The binder covers a mixed surface on 1-deoxy-D-xylulose-5-phosphate synthase, where a short strand and neighboring helices present a largely hydrophobic patch bordered by loops and charged side chains. All structures and outcomes described here are computed rather than measured, and real binding may differ.

Target sequence: MKIDNTTSMRDAFFGVVYDKAKEDDRVVVVSADMGAPSLDRFRRDFPNRFFNVGIAEHNMIAIASGLASEGKKVYTYAIAPFITSRCYEFTKLNAGLMKFPIKLVGVGAGFSYDDSGPTHHTTEDISIMRAIPHLEIYSPSDSVSAVKIAEMMDNSQNPSYARLDRKILPLVHDEDETFEKGFKELNRGKDIAILTTGNMVHTALEVSQRMGRENVGVIELYKIKPINPAVKDALTQYRQIVSLEEHLLEGGLGSIVSEIITDNNLPVKLKRIGLKDFIYAYGGRENIQKICKIDADSVIAEIRKL

Starting binder, 66 residues: SDEEELRRLERQAEFILEMIRKLEKRLATGGDMSPFYRLFLAEALRAFKSLYAFVQRQIRDVRARM

This is the structural model for those sequences.
Amino acid sequence: MKIDNTTSMRDAFFGVVYDKAKEDDRVVVVSADMGAPSLDRFRRDFPNRFFNVGIAEHNMIAIASGLASEGKKVYTYAIAPFITSRCYEFTKLNAGLMKFPIKLVGVGAGFSYDDSGPTHHTTEDISIMRAIPHLEIYSPSDSVSAVKIAEMMDNSQNPSYARLDRKILPLVHDEDETFEKGFKELNRGKDIAILTTGNMVHTALEVSQRMGRENVGVIELYKIKPINPAVKDALTQYRQIVSLEEHLLEGGLGSIVSEIITDNNLPVKLKRIGLKDFIYAYGGRENIQKICKIDADSVIAEIRKL
Amino acid sequence: SDEEELRRLERQAEFILEMIRKLEKRLATGGDMSPFYRLFLAEALRAFKSLYAFVQRQIRDVRARM
């Protein structure tokens, strides 16, 4: 599978799933009434291992659980706000309580569906999904990390959720990078680091470049749950952490960092940058991010106050 | 083509029916299964029966236009 700067996360992720399906007859895909070109080849070549459930995401979770109980490796797919919110109670019970190792794949993290209005924004998924025990949560920054995450999810015995971006994003990672710790120190700063995930990695890297890479570090968290305890060692290298998220502040990335700092009595200050409300705006992701003050200019302004 | 679509749907229906039979057998014979686990398998069985009916409607629709 080839990854370049025209490869979407969805194509990258399901390219791995397709390759796994060629070698492993346990691999099954269940989709909730989505015409995704990324699945056309899978549907064609593995017709008895692909199921469209219609608009019934709760049934999708129950079907996936039944398949998993028979030893299948089951990937469920829908738009991120639907696969997280619409079937939440089923996911809580089947994944959290019963521990069926189902794999939930949502496309449309944050504002990546930026012209369909707030019903297609996914700005609370980390908060609600991290409340589910045992559920692994993954958040790629580019299509290379989406490949690595698909491989990690395929190898996992736990239920999992991947929050994929709808946009084609620049590449951050090389194909030969090791993905095992759940986080990466993309850039080492002196006193302050931005800790972030997903598409906001690109904003954090821009901020670091504009303020001097030696001055502002960047920490990417690509496995949101469980948190690797080693992340605290990366945090304690800094006097100040800035958490940055295209997500509501309540229960999001900043909350996770707050928990780590508080629970371990770390001598690290935290500034949280994220959303305070749902956004009734159109006009593209950059415009919406600027309105929410999570764009690079706004982040730089906040860092200068620290 | 309609013929290729019909064949795909029929293979899906066979797989779904096999899953229904497997789940029915497990529920009938799973003596050591916890009552809670049993409840979730029964819910999966109902979901597969619903999916079977959905696929059968698609088969009828394809046949009607051939």

The first helix of this minibinder runs from target Pro47 past Phe51 and Leu67 to Glu70. The second rests on target Val53, Ile63 and the region around Met98. Each step mutates the working design, meaning the best sequence so far, and is compared with it. All mutations are in the binder.

## Step 1: F15W/K22N/E43I/S50T

Binder Phe15 lies against target Phe51 and Leu67, and Lys22 against target Glu70. Binder Glu43 grazes target Ala62 and Phe90, while Ser50 grazes target Asn59. The variant comes out behind in the prediction and is dropped.

Trp15 keeps the same partners, Asn22 nearly loses Glu70, and Ile43 and Thr50 remain marginal. A bulkier ring or the loss of a positive charge near the glutamate may be responsible.

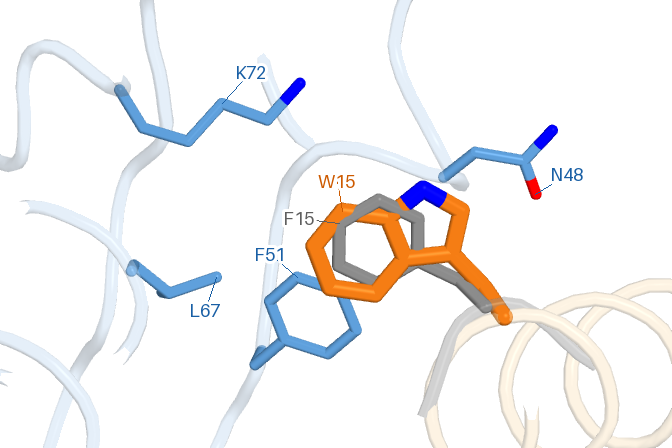
F15W is shown with the old side chain in gray, the new one in orange, and target Asn48, Phe51, Leu67 and Lys72 in blue. The close-ups each come from a single predicted structure, whose polar contacts are dashed; the text counts only contacts that most of the models share.

## Step 2: R8I

Binder Arg8, early in the first helix, rests on target Pro47. With isoleucine in its place, computed binding goes up sharply, and this becomes the working design.

Ile8 contacts target Arg43 as well as Pro47, and binder Arg11 also settles on the proline. A few contacts disappear, including a hydrogen bond from binder Gln12 to the Pro47 backbone. Isoleucine probably suits the proline ring and the aliphatic part of Arg43 while removing repulsion between positive charges.

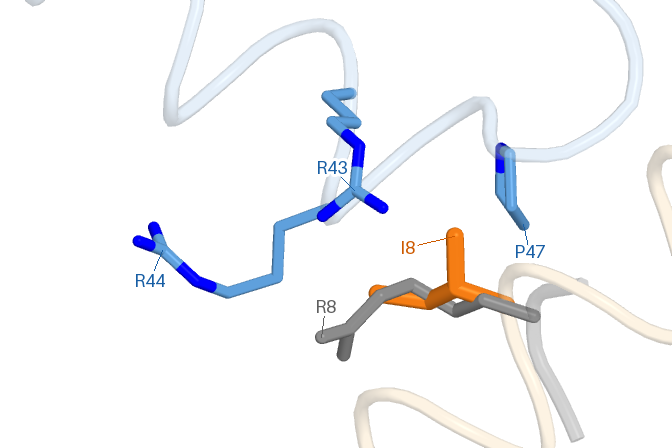
R8I is shown beside target Arg43, Arg44 and Pro47.

## Step 3: R11I/E43N

Binder Arg11 now leans on target Pro47, and Glu43, in the second helix, only skims target Ala62 and Phe90. The pair of mutations is favored by the calculation and is carried forward.

Ile11 spans target Pro47 and Asn48, and binder Phe15 also reaches Asn48. Since Asn43 stays peripheral, better packing on this loop is a plausible cause, although neither mutation is tested alone.

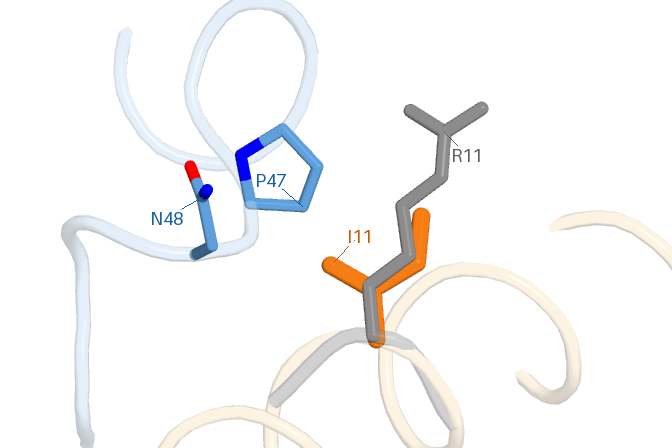
R11I is shown beside target Pro47 and Asn48.

## Step 4: L9F

Binder Leu9 has only a glancing contact with target Arg43. Phenylalanine leaves computed binding about level, so leucine stays.

The ring engages Arg43 no more closely, and binder Phe54 loses contact with target Val53 and Gly54. Extra bulk at position 9 seems to find little to cover.

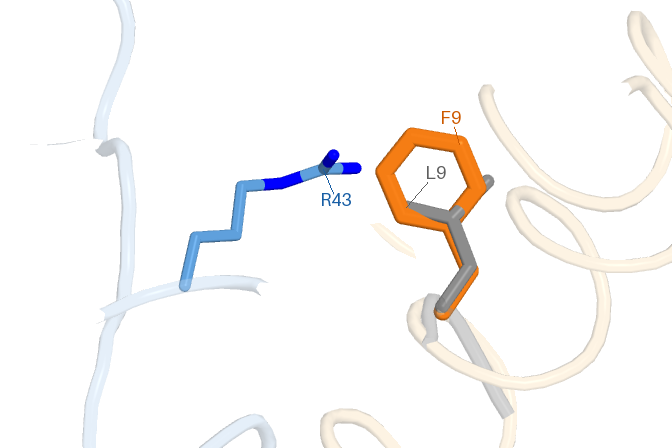
L9F is shown with target Arg43.

## Step 5: R7K/Q12N/L23F/L51M

Binder Arg7 brushes target Arg44 and Pro47, and Leu23 brushes target Ser69. Gln12 hydrogen bonds to the backbone of target Phe50 and rests on Phe51, while binder Leu51 sits among target Phe51, Val53 and Ile63. The prediction is essentially unchanged, and none of the mutations is kept.

Asn12 preserves the glutamine's contacts and adds a bond to the target Pro47 backbone, and Met51 retains the leucine's partners. Phe23 reaches target Gly66, but Lys7 has no stable partner and binder Arg26 loses a hydrogen bond to target Ser69. Gains and losses may cancel.

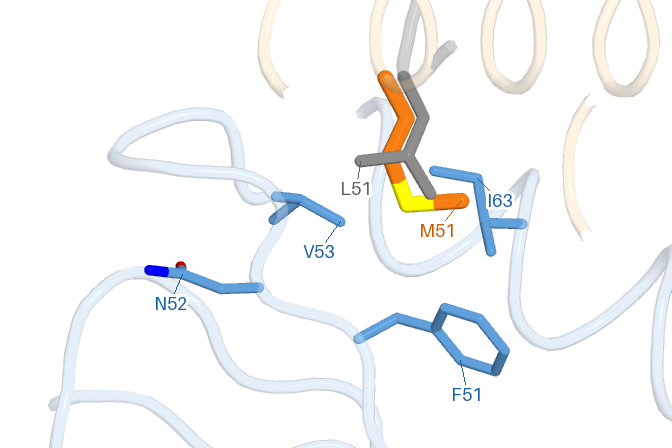
L51M is shown among target Phe51, Asn52, Val53 and Ile63.

## Step 6: F15W/F40N/L41M/L51I

Binder Phe15 contacts target Asn48, Phe51 and Leu67, and Phe40 covers target Leu93, Asn94 and Met98. Leu41 just reaches target Ser69, while Leu51 bridges target Phe51, Val53 and Ile63. The set is predicted to destabilize the complex greatly and is discarded.

Trp15 and Met41 gain neighbors, but Asn40 nearly leaves its patch and Ile51 no longer meets target Phe51. Binder Gln12 and Phe54 lose packing too. The lost hydrophobic cover probably outweighs the additions.

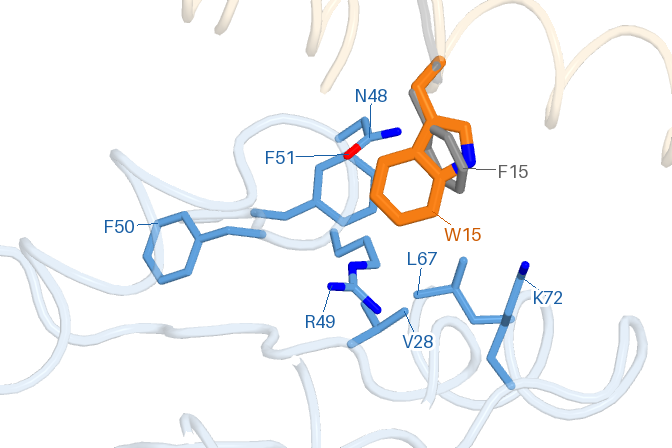
F15W is shown with target Val28, Asn48, Arg49, Phe51 and Leu67.

## Step 7: I11V

Binder Ile11 lies across target Pro47 and Asn48. The calculation has no clear preference between it and valine, and Ile11 remains.

Val11 touches the same residues, suggesting that a small branched side chain is enough for this loop.

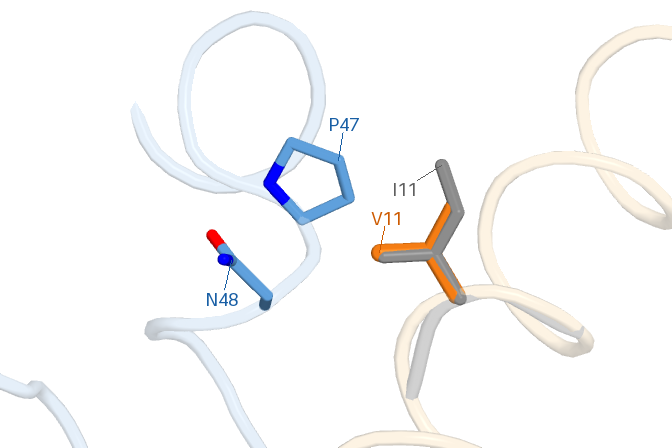
I11V is shown against target Pro47 and Asn48.

## Step 8: L23H/R26K/F40I/F54M

Binder Leu23 skims target Ser69, while Arg26 hydrogen bonds to that serine and forms a salt bridge with target Glu70. Phe40 covers target Leu93, Asn94 and Met98, and Phe54 lies on target Val53 and Gly54. The variant is superior by the score and becomes the working design.

His23 meets target Gly66, and Lys26 keeps the arginine's interactions while also bonding to the Ser69 backbone. Ile40 trades target Leu93 for Phe100, and Met54 holds only Val53. Elsewhere, binder Phe15, Lys22 and Phe48 gain contact with target Lys72, Glu70 and Gly66, respectively. Both helices may seat more closely, but no single mutation can take the credit.

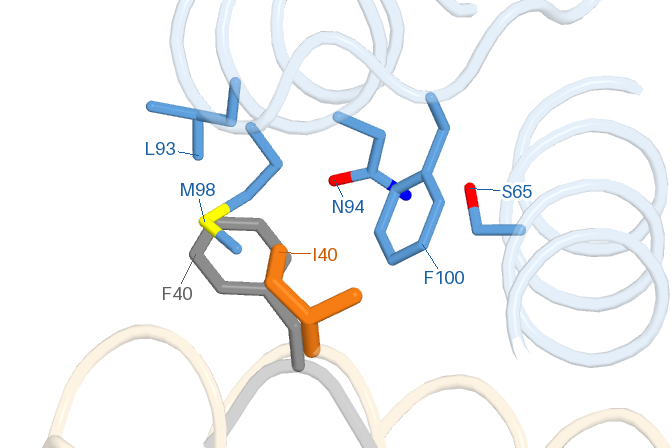
F40I is shown with target Ser65, Leu93, Asn94, Met98 and Phe100.

## Step 9: Y37L

Binder Tyr37 rests against target Met98 and Phe100. Leucine comes out about even in the prediction and is not adopted.

Leu37 hardly reaches either residue, so the tyrosine's packing appears to contribute little, perhaps because binder Ile40 also covers both.

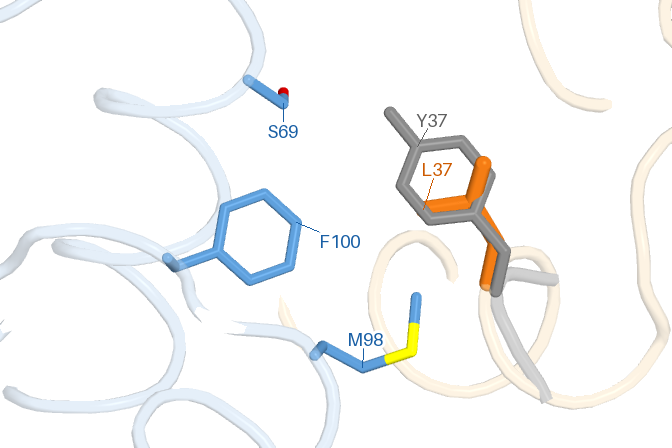
Y37L is shown near target Ser69, Met98 and Phe100.

## Step 10: E5D/L9H/A44R/F48L

Binder Glu5 forms a salt bridge with target Arg43, which Leu9 grazes. Ala44 lightly touches target Ala62 and Gly66, and Phe48 spreads over target Ile63, Gly66 and Leu67. Computed binding goes down steeply, and the working design stands.

The shorter Asp5 loses the salt bridge, His9 has no lasting contact, and Leu48 retains only Ile63. Binder Arg44 presses on Gly66, while Ile8 and Phe15 lose some packing. The broken charge pair and the missing ring over the target helix are both plausible causes.

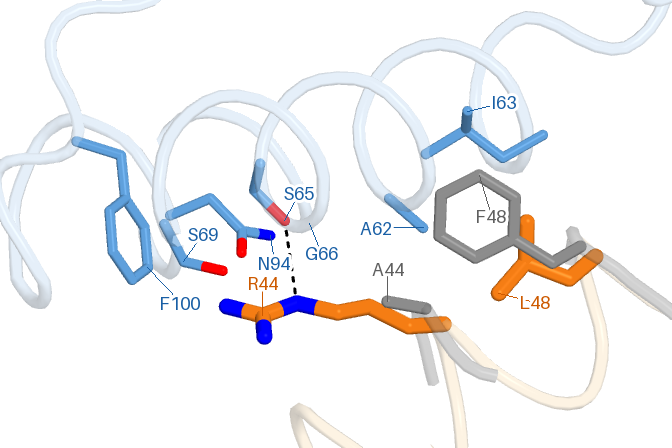
A44R/F48L is shown with target Ala62, Ile63, Ser65 and Gly66.

## Step 11: K22R/F36Y/F48Y/L51F

Binder Lys22 pairs with target Glu70, and Phe36 covers target Leu93, Leu97 and Met98. Phe48 lies over target Ile63, Gly66 and Leu67, and Leu51 against target Phe51, Val53 and Ile63. The calculation strongly disfavors the combination, which is set aside.

Arg22 keeps the salt bridge, but Tyr36 loses Leu93, and Tyr48 exchanges packing on Leu67 for a bond to its backbone. The new ring at binder position 51 misses Ile63, and Lys26 loses a bond to target Ser69. Burying hydroxyl groups and fitting a larger ring may both be costly on this nonpolar surface.

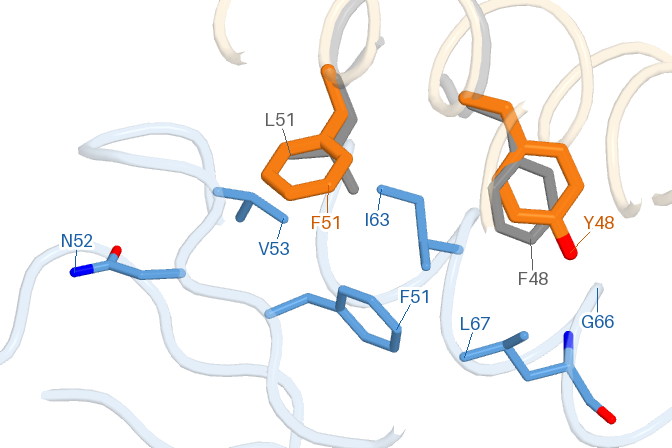
L51F/F48Y is shown with target Phe51, Val53, Ile63, Gly66 and Leu67.

## Step 12: I11F/F15Y

Binder Ile11 touches target Pro47 and Asn48, and Phe15 sits among target Asn48, Phe51, Leu67 and Lys72. This variant is inferior by the score and is not retained.

Phe11 loses Asn48 and Tyr15 loses Lys72. Both larger side chains thus reach less of the target, which suggests a poorer fit around the loop.

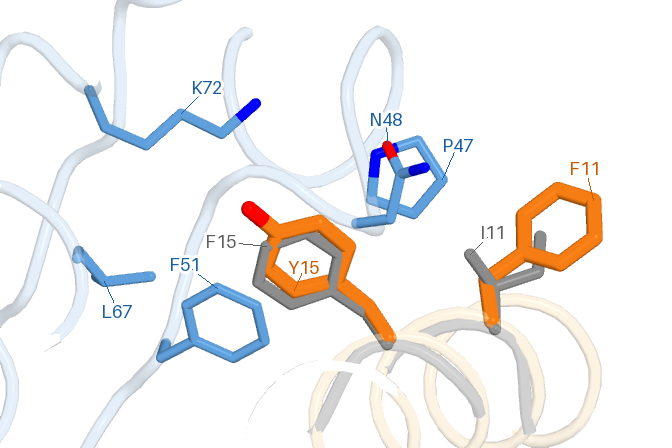
F15Y/I11F is shown with target Pro47, Asn48, Phe51, Leu67 and Lys72.

## Step 13: I11N/I16M/F36I/A44V

Binder Ile11 covers target Pro47 and Asn48, and Ile16 meets target Phe51. Phe36 lies on target Leu93, Leu97 and Met98, while Ala44 skims target Ala62 and Gly66. The variant comes out far behind in the prediction, leaving the working design as it is.

Asn11 all but leaves the loop, and binder Glu5 and Ile8 lose their hold on target Arg43. Met16 keeps Phe51, Ile36 loses Met98, and Val44 engages Ala62 and Gly66 more closely. A polar residue at position 11 may loosen the start of the first helix, though the other mutations could contribute.

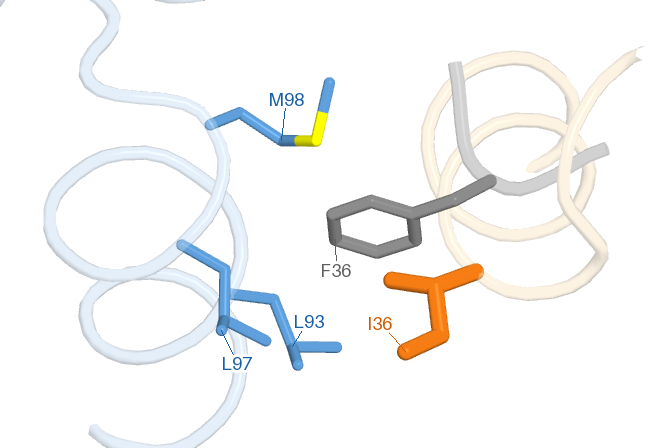
F36I is shown beside target Leu93, Leu97 and Met98.

## Step 14: L9I/L41I

Binder Leu9 and Leu41 lie at the fringe of the interface, by target Arg43 and Ser69 respectively. Computed binding scarcely moves, and both leucines stay.

The isoleucines are equally peripheral, so the altered branching probably has little to act on.

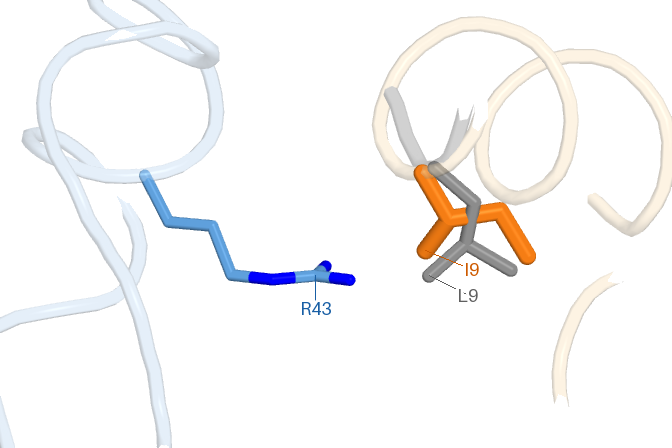
L9I is shown near target Arg43.

## Step 15: Q12M/F36I/S50N/L51I

Binder Gln12 bonds to the target Phe50 backbone and touches Phe51, and Phe36 covers target Leu93, Leu97 and Met98. Ser50 brushes target Asn59, and Leu51 contacts target Phe51, Val53 and Ile63. These mutations are predicted to destabilize the complex and are dropped.

Met12 gives up the glutamine's contacts and lies on target Arg43. Ile36 loses Leu97, Asn50 remains marginal, and Ile51 again misses target Phe51. A looser grip on the target strand is the likely cost.

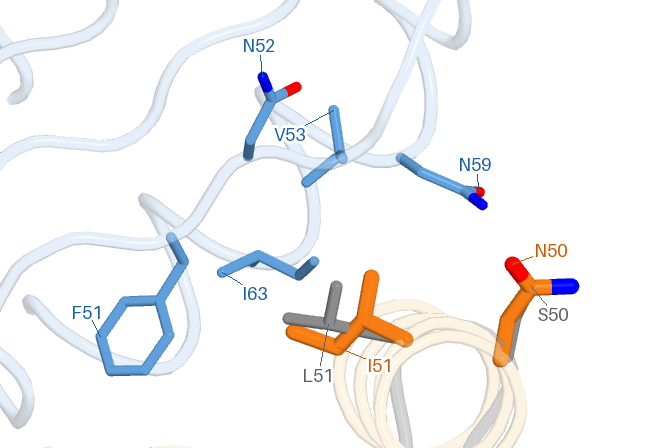
L51I/S50N is shown with target Phe51, Asn52, Val53, Asn59 and Ile63.

## Step 16: Q12R/K26H

Binder Gln12 engages target Phe50 and Phe51, while Lys26 hydrogen bonds to target Ser69 and pairs with Glu70. The result is far inferior by the score and is not carried forward.

Arg12 keeps the strand contacts and adds a bond to the target Pro47 backbone, yet binder Glu5 and Ile8 disengage from target Arg43. His26 is left with a hydrogen bond to Glu70. The shorter, mostly neutral histidine may be a poor substitute for lysine, and Arg12 may repel Arg43.

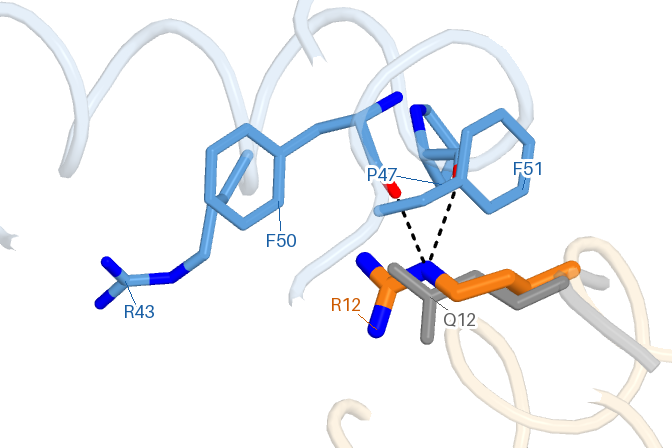
Q12R is shown with target Arg43, Pro47, Phe50 and Phe51.

## Step 17: L9M/L51K

Binder Leu9 grazes target Arg43, and Leu51 fills the space between target Phe51, Val53 and Ile63. The pair is heavily disfavored by the calculation and is discarded.

Met9 finds no stable partner. Lys51 abandons the hydrophobic cluster for a bond to the target Asn52 backbone, and binder Met54 loses Val53. Because position 9 tolerates phenylalanine and isoleucine, the charge at position 51 is the likelier cause.

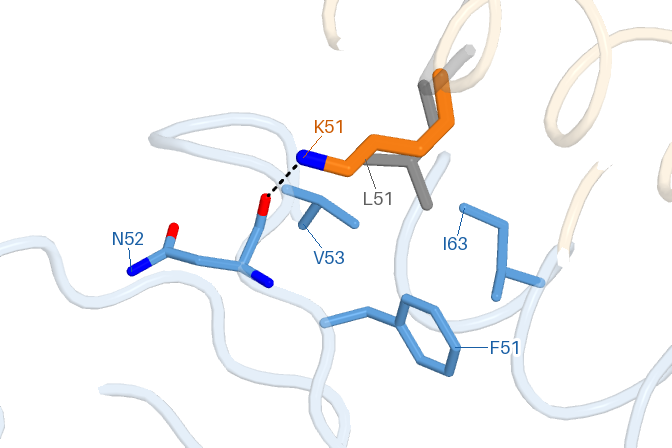
L51K is shown among target Phe51, Asn52, Val53 and Ile63.

## The resulting design

The best design is the one from step 8, carrying R8I/R11I/L23H/R26K/F40I/E43N/F54M. It comes out far ahead of the start in the prediction, and its interface is modelled with confidence.

Final sequence: SDEEELRILEIQAEFILEMIRKHEKKLATGGDMSPFYRLILANALRAFKSLYAMVQRQIRDVRARM

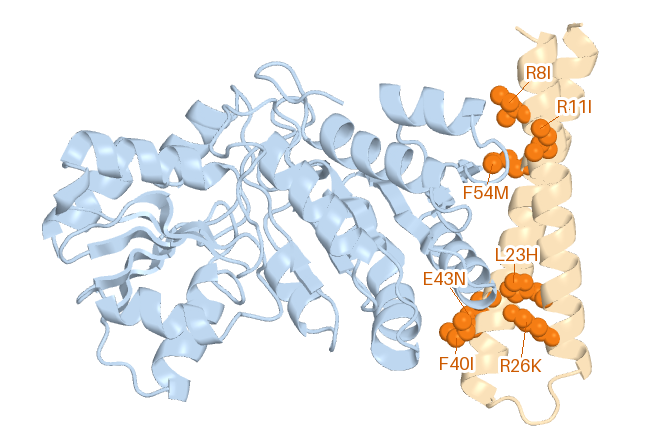
The whole final complex is shown with the target in pale blue, the binder in pale orange, and side chains that differ from the start as orange spheres.

## What the predictions favor

Near target Arg43, Pro47 and Asn48, the predictions favor compact, branched hydrophobic residues: isoleucine at binder position 8, the only improvement traced to a single mutation, and isoleucine or valine at 11. Most other preferences are inferred from combined mutations and are less certain.

At the center, binder Phe15, Phe48 and Leu51 cover the patch formed by target Phe51, Val53, Ile63 and Leu67, with methionine apparently tolerated at 51. An amide at binder position 12 bonds to the target strand, and Phe36 and Ile40 extend the nonpolar cover to target Met98. Complementary charges line the edges, with binder Glu5 facing target Arg43, and Lys22 and Lys26 facing target Glu70. Binder positions 9, 37 and 41 accept some hydrophobic exchanges with little effect.

The predictions disfavor variants with arginine at binder position 8 or 12, asparagine at 11 or 40, larger rings at 15, replacements for Phe36 or Phe48, or isoleucine, phenylalanine or lysine at 51. Variants that shorten the charged edge residues also fare poorly, and an added hydrogen bond does not appear to make up for lost hydrophobic packing.